A minibinder against a signal peptide-containing protein

The surface our binder covers has two parts: a helical stretch with exposed hydrophobic side chains, and a neighboring strand. It belongs to a target known as a signal peptide-containing protein. Every structure and binding effect here is computed, and none is measured.

The target: MYKIWMVLGCSLFLAACNQPIAQSQQQAAVQKSTVIHAVLLDQPNLFHDETNLKIDQQFNRAENPTDAEITVEQAQLDDSVAAIRTEYELKRDQEVWKIVNKKQSYQCARGDNTNKFQFELCS

The starting binder: SLYELVVRALREVGLERAPSGEPYPEFEVDERENTLTLYFAEDFPRPEIERLILFVSRDLDNIGREIIIPHQ

The predicted pose of the binder on its target:
């Protein structure tokens, strides 16, 4: 007479459905924010373009830096522009580096100053 | 040392070595200036450069450094 009351719940599939959250946290920890990450957010194709690259990054101090500068130079662009130089200023906000200033200059393939960078577009 | 940290990071990235057994990117370390310079050949795969730089940057995040990828 007591056996009728047994109700079996099939709610034991807890572990299989919750795996994606752990992977997302693991990926976020692996891709900890750096100054080059911030630059890639601004230029997502930087490493996929067929340009030659020069990247120079410097910090305001060796221990626990709060300010950074990154200079990106991309060469072999076209017949009128030999290279583009992008200069970033970054500040660290907690664990995330953020761009606070950006300026671009151009090295022209022709003209009077082909060995210097200028802020005016090339002709 | 900065040199040992760089070698460790390059090995952990798991890039295939050249037939000579050397790491694919050439690098220089200046311990006094705390500077790392990475040199990539023109035909080095761009996604592998990105992965390597992002990985090495994590391991060296709390020291100042300089990373230069020369024009090729």

The binder lays its second helix against the helical stretch and its third strand along the target's strand. We compare each variant with the template, the best design so far. Mutations are always in the binder.

We begin with Ile68Leu, at a strand residue resting on the target's Lys54. Ile68Leu is predicted to weaken binding. No reliable pose emerges. Isoleucine's β-branched side chain favors strands, and leucine may support this one less well.

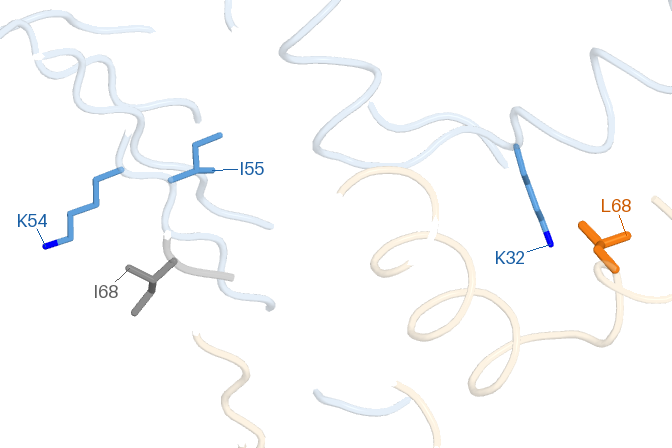
Ile68Leu overlaid on the earlier pose near Lys54 and Ile55, with the old side chain gray, the new one orange and target residues blue. In every panel, a dashed line is a polar contact in that particular model; some don't hold up in repeat predictions, and the text doesn't count them.

Next come Glu50Asp and Ile69Leu. The binder's Glu50 lies against the target's Leu40 and Phe47 and hydrogen-bonds to His48, while Ile69 touches the target's Ile55. Predicted binding deteriorates sharply versus the template. The pose is again uncertain. Shorter reach or lost β-branching could be responsible.

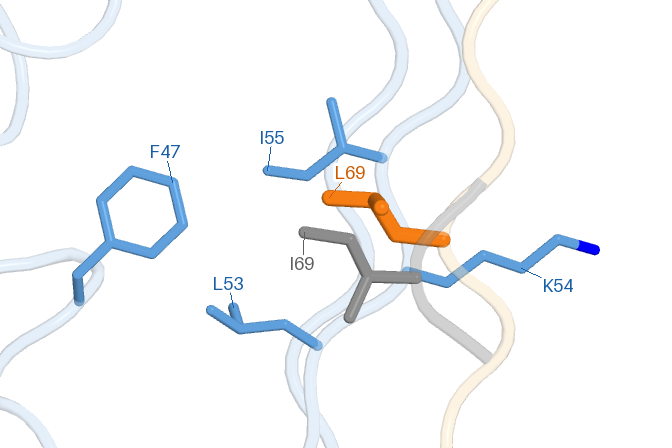
Ile69Leu overlaid on the earlier pose near the target's Phe47, Leu53 and Ile55.

Now take Arg65Pro and Pro70Glu. Arg65, in a loop, grazes target residues Gln57 to Phe59, and Pro70 grazes the target's Leu53. According to the prediction, the pair makes the binder much better at holding the target, and it becomes the template. The pose shifts: Pro65's backbone hydrogen-bonds to the target's Gln57, and Glu70 brushes its Asn52. The binder's Arg46 gains a salt bridge to the target's Glu50, while the binder's Glu50 loses its bond to His48. Proline may stiffen the loop, and removing one may regularize the strand, but we cannot separate the two.

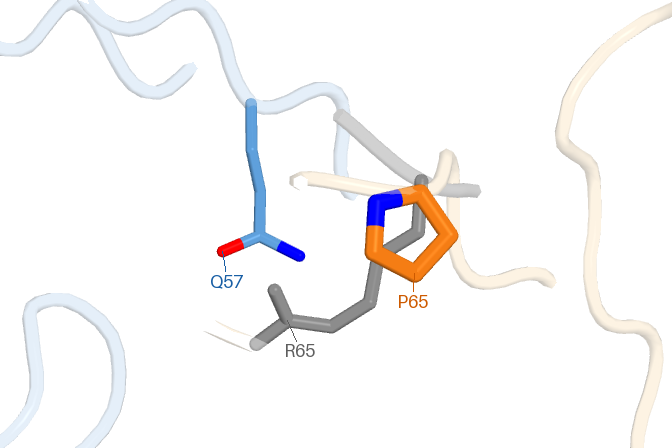
Arg65Pro beside the target's Gln57, with the old binder overlaid on the new pose.

Arg51Ala changes a helix residue with no lasting target contact. It is predicted to weaken binding greatly. Alanine makes no steady contact either, but the binder moves, and Arg46 stops packing against the target's Glu50. The effect is presumably indirect.

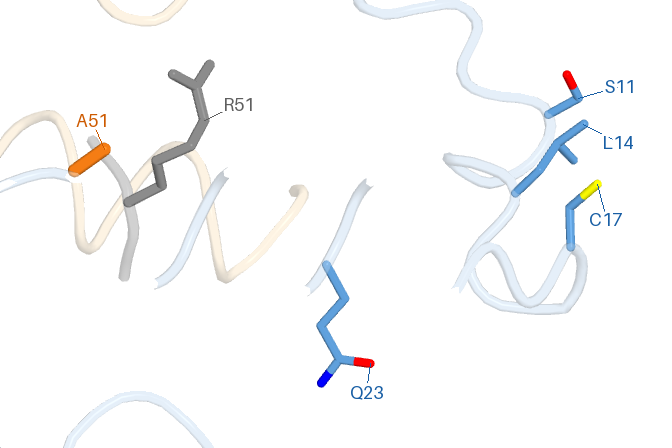
Arg51Ala with the target's Ser11, Leu14, Cys17 and Gln23.

Phe27Val and Phe44Asp replace aromatics in the first strand and a loop, neither steadily touching the target. Computed binding deteriorates versus the template. The pose shifts, and neither replacement finds a partner. One or both rings may support the binder's own fold.

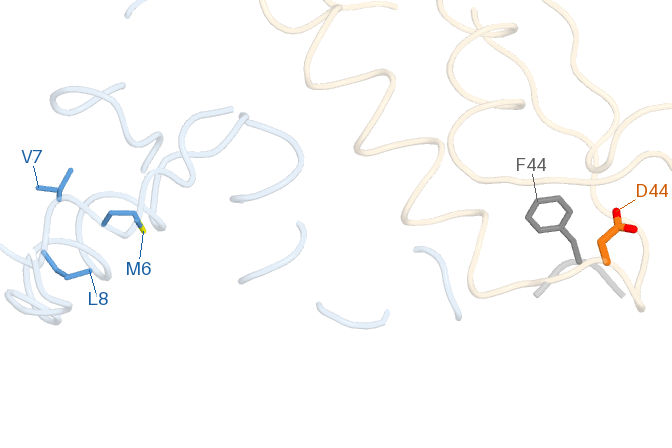
Phe44Asp with the target's Met6, Val7 and Leu8.

Phe44Leu changes that same loop residue alone. According to the prediction, it makes the binder worse at holding the target. Again the pose moves without a new contact here, suggesting that a smaller hydrophobe cannot do the ring's structural job.

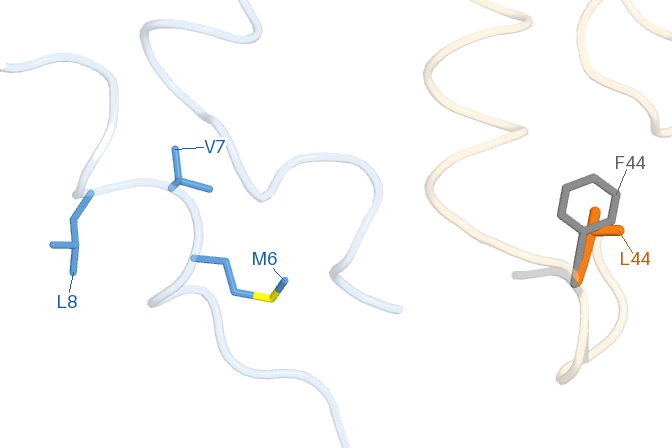
Phe44Leu with the target's Met6, Val7 and Leu8.

Asp61Glu lengthens a helix residue that only skims the target's Thr34 and Phe59. It is predicted to improve binding, and we carry it forward. Glu61 settles against Thr34, and in the adjusted pose the binder's Glu50 regains its hydrogen bond to His48. The extra methylene probably supplies reach, and glutamate also suits helices better.

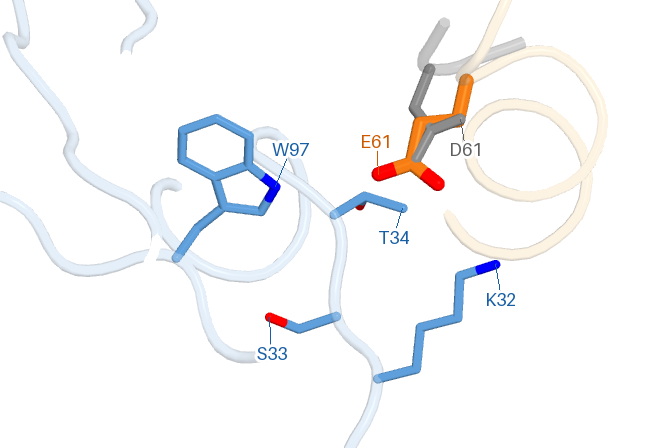
Asp61Glu with the target's Lys32, Ser33, Thr34 and Trp97.

Consider Ile49Val with His71Leu. Ile49 brushes the target's Phe47, while His71 lies against the target's Glu50 and Thr51 and makes hydrogen bonds with Thr51 and Asn52. Modelled binding deteriorates versus the template. Val49 still brushes Phe47, but Leu71 moves to the target's Leu53, and Arg46 loses its salt bridge. New packing elsewhere apparently cannot replace these polar contacts.

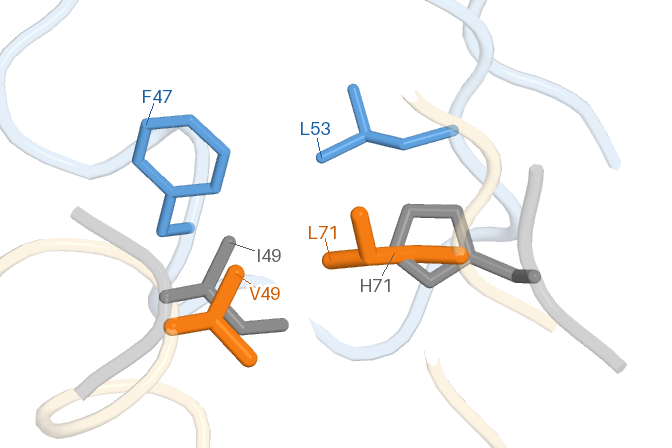
His71Leu and Ile49Val near the target's Phe47 and Leu53, with the old binder overlaid on the new pose.

Arg58Lys and Glu61Arg change two helix residues resting on the target's Thr34. According to the prediction, they make the binder much worse at holding the target. Lys58 hardly reaches Thr34, Arg61 only grazes the target's Ala62, and the hydrogen bond to His48 disappears. Loosening the grip on Thr34 is a plausible cause.

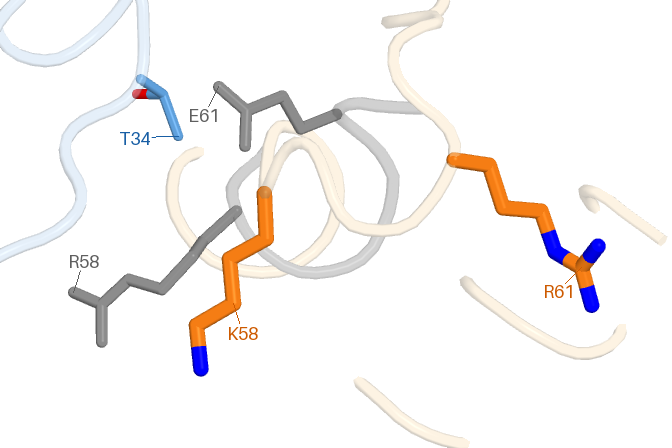
Glu61Arg and Arg58Lys near the target's Thr34, with the old binder overlaid on the new pose.

Now Pro47Ala and Glu50Lys. Pro47 skims the target's His48, and the binder's Glu50 contacts Leu40, Phe47 and His48. The pair is predicted to have essentially no effect on binding, so the template stays. Ala47 still skims His48, and Lys50 keeps only the Leu40 contact. A long side chain may matter more here than its charge.

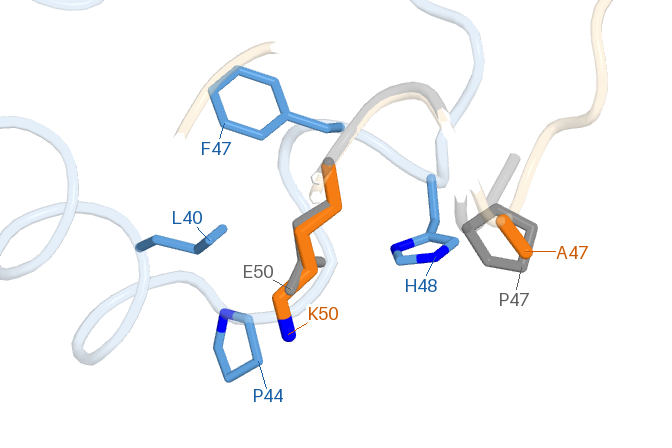
Glu50Lys and Pro47Ala with the target's Leu40, Phe47 and His48.

Glu42Arg alters a loop residue without a steady partner, and Arg46Gln alters the arginine bridging to the target's Glu50. Predicted binding holds about steady versus the template, which we keep. Arg42 finds no partner, while Gln46 packs against and hydrogen-bonds to that glutamate. A neutral donor seems able to stand in for the salt bridge.

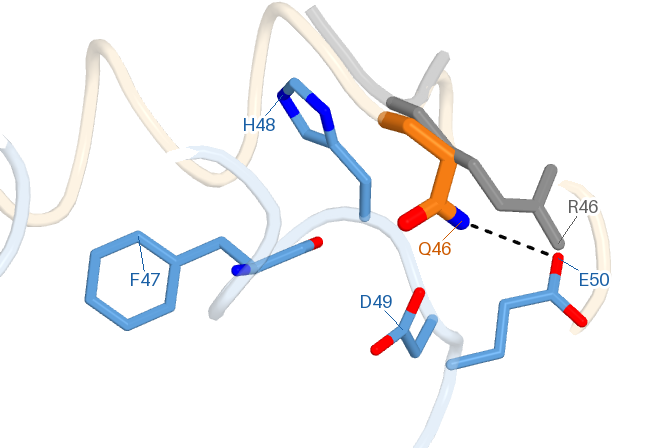
Arg46Gln with the target's Phe47, His48, Asp49 and Glu50.

Next are Leu54Met and Gly64Val. Leu54 sits on the target's His37 and Leu40, and Gly64 lightly touches its Gln57 and Phe59. According to the prediction, the binder becomes far worse at holding the target. Met54 keeps both partners and Val64's backbone hydrogen-bonds to Gln57, so contacts do not explain this. Valine might strain a loop that glycine accommodates.

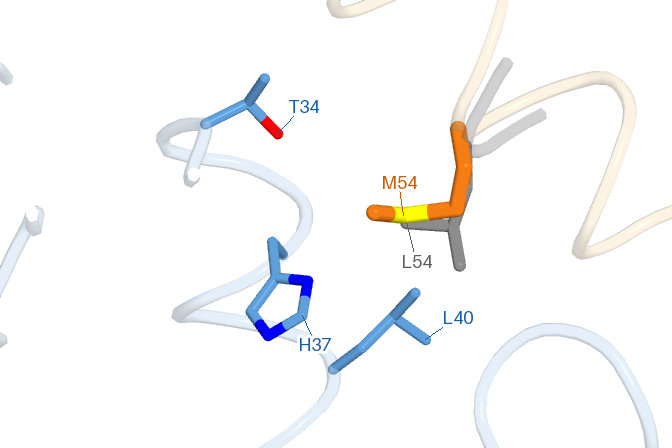
Leu54Met with the target's Thr34, His37 and Leu40.

Glu66His changes a strand residue that leans on the target's Lys54 but lies near the like-charged Asp56. It is predicted to weaken binding. His66 packs on Asp56 and hydrogen-bonds to the backbone of Gln57, leaving Lys54. Attraction to that lysine may outweigh repulsion from the aspartate.

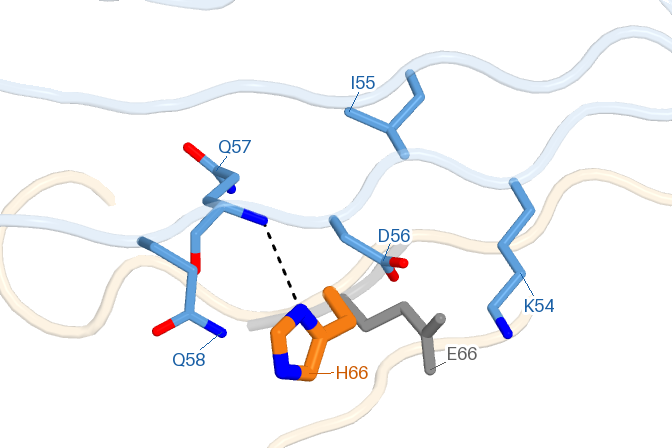
Glu66His with the target's strand from Lys54 to Gln58.

Ser57Glu enlarges a helix residue lying against the target's Ile36. Computed binding deteriorates steeply versus the template. Yet Glu57 touches both Thr34 and Ile36 and hydrogen-bonds to each. Crowding, or the cost of stripping water from a carboxylate, may exceed what these contacts return.

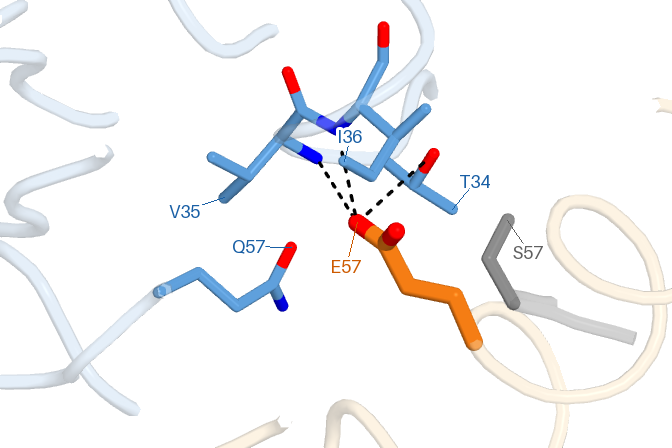
Ser57Glu with the target's Thr34, Val35 and Ile36.

Ile53His and Glu66Trp replace residues resting on the target's Phe47 and Lys54, respectively. According to the prediction, they make the binder much worse at holding the target. No trustworthy pose is found. A polar ring may suit Phe47 poorly, and tryptophan removes the acid beside Lys54.

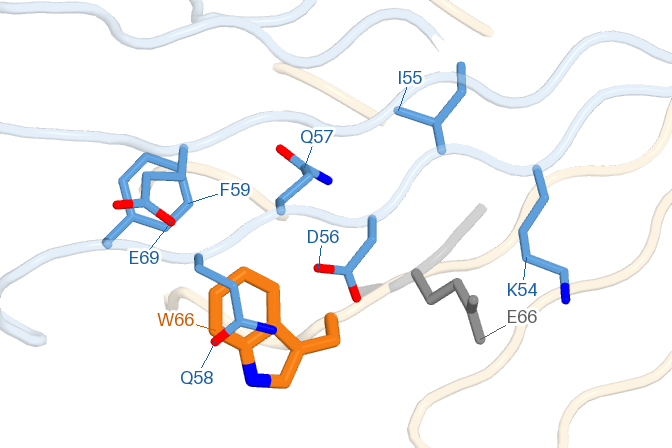
Glu66Trp overlaid on the earlier pose near target residues Lys54 to Phe59.

Ile49Ala and His71Tyr change the light contact with the target's Phe47 and the polar contacts around its Thr51. The pair is predicted to weaken binding. Ala49 loses touch, Tyr71 merely grazes Phe47 and Asn52, and packing by the binder's Arg46, Ser57 and Ile69 is reduced. Tyrosine may be too large for histidine's place.

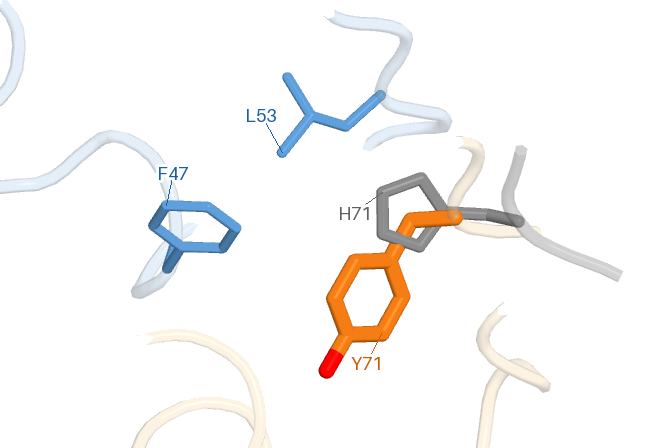
His71Tyr near the target's Phe47 and Leu53, with the old binder overlaid on the new pose.

His71Ser changes only that histidine, the partner of the target's Glu50, Thr51 and Asn52. Predicted binding deteriorates sharply versus the template. Ser71 keeps just the backbone hydrogen bond with Asn52, and Arg46 loses its salt bridge. With leucine, tyrosine and serine all losing the Thr51 contact, histidine's shape and polarity both seem to matter.

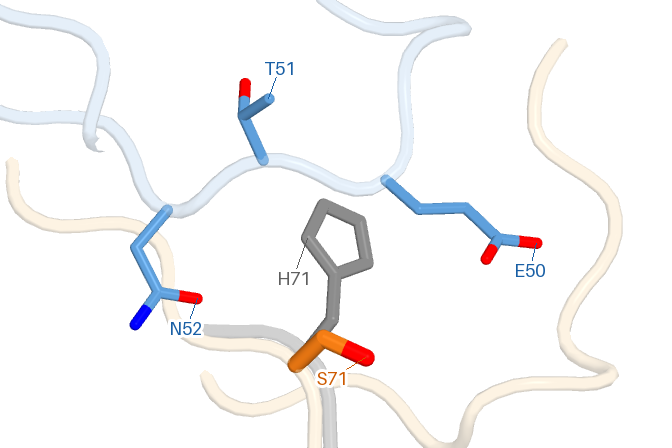
His71Ser with the target's Glu50, Thr51 and Asn52.

The best design therefore carries Asp61Glu, Arg65Pro and Pro70Glu. It has a confidently modelled interface and is predicted to bind far better than the starting binder.

Its sequence: SLYELVVRALREVGLERAPSGEPYPEFEVDERENTLTLYFAEDFPRPEIERLILFVSRDLENIGPEIIIEHQ

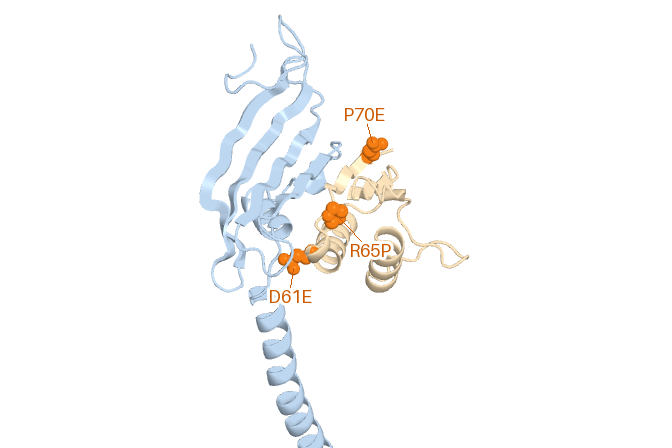
The final complex, with the target pale blue, the binder pale orange and the changed side chains as orange spheres.

So what does this target want? Along the binder's helix, the predictions favor hydrophobic Ile53 and Leu54 against the target's Phe47, His37 and Leu40, a small Ser57 against Ile36, and Arg58 and Glu61 reaching Thr34. Position 46 appears to accept arginine or glutamine, and position 50 glutamate or lysine, though both substitutions come paired with another.

Along the binder's strand, they favor Pro65 at the entrance together with Glu70, an acidic Glu66 beside the target's Lys54, isoleucines at 67 to 69 where the backbone pairs with the target's Ile55 and Leu53, and His71 against its Glu50 to Asn52. They disfavor glutamate at 57, leucine at 68, replacing His71, and trimming Phe44 or Arg51, which seem to matter even without steady contact with the target.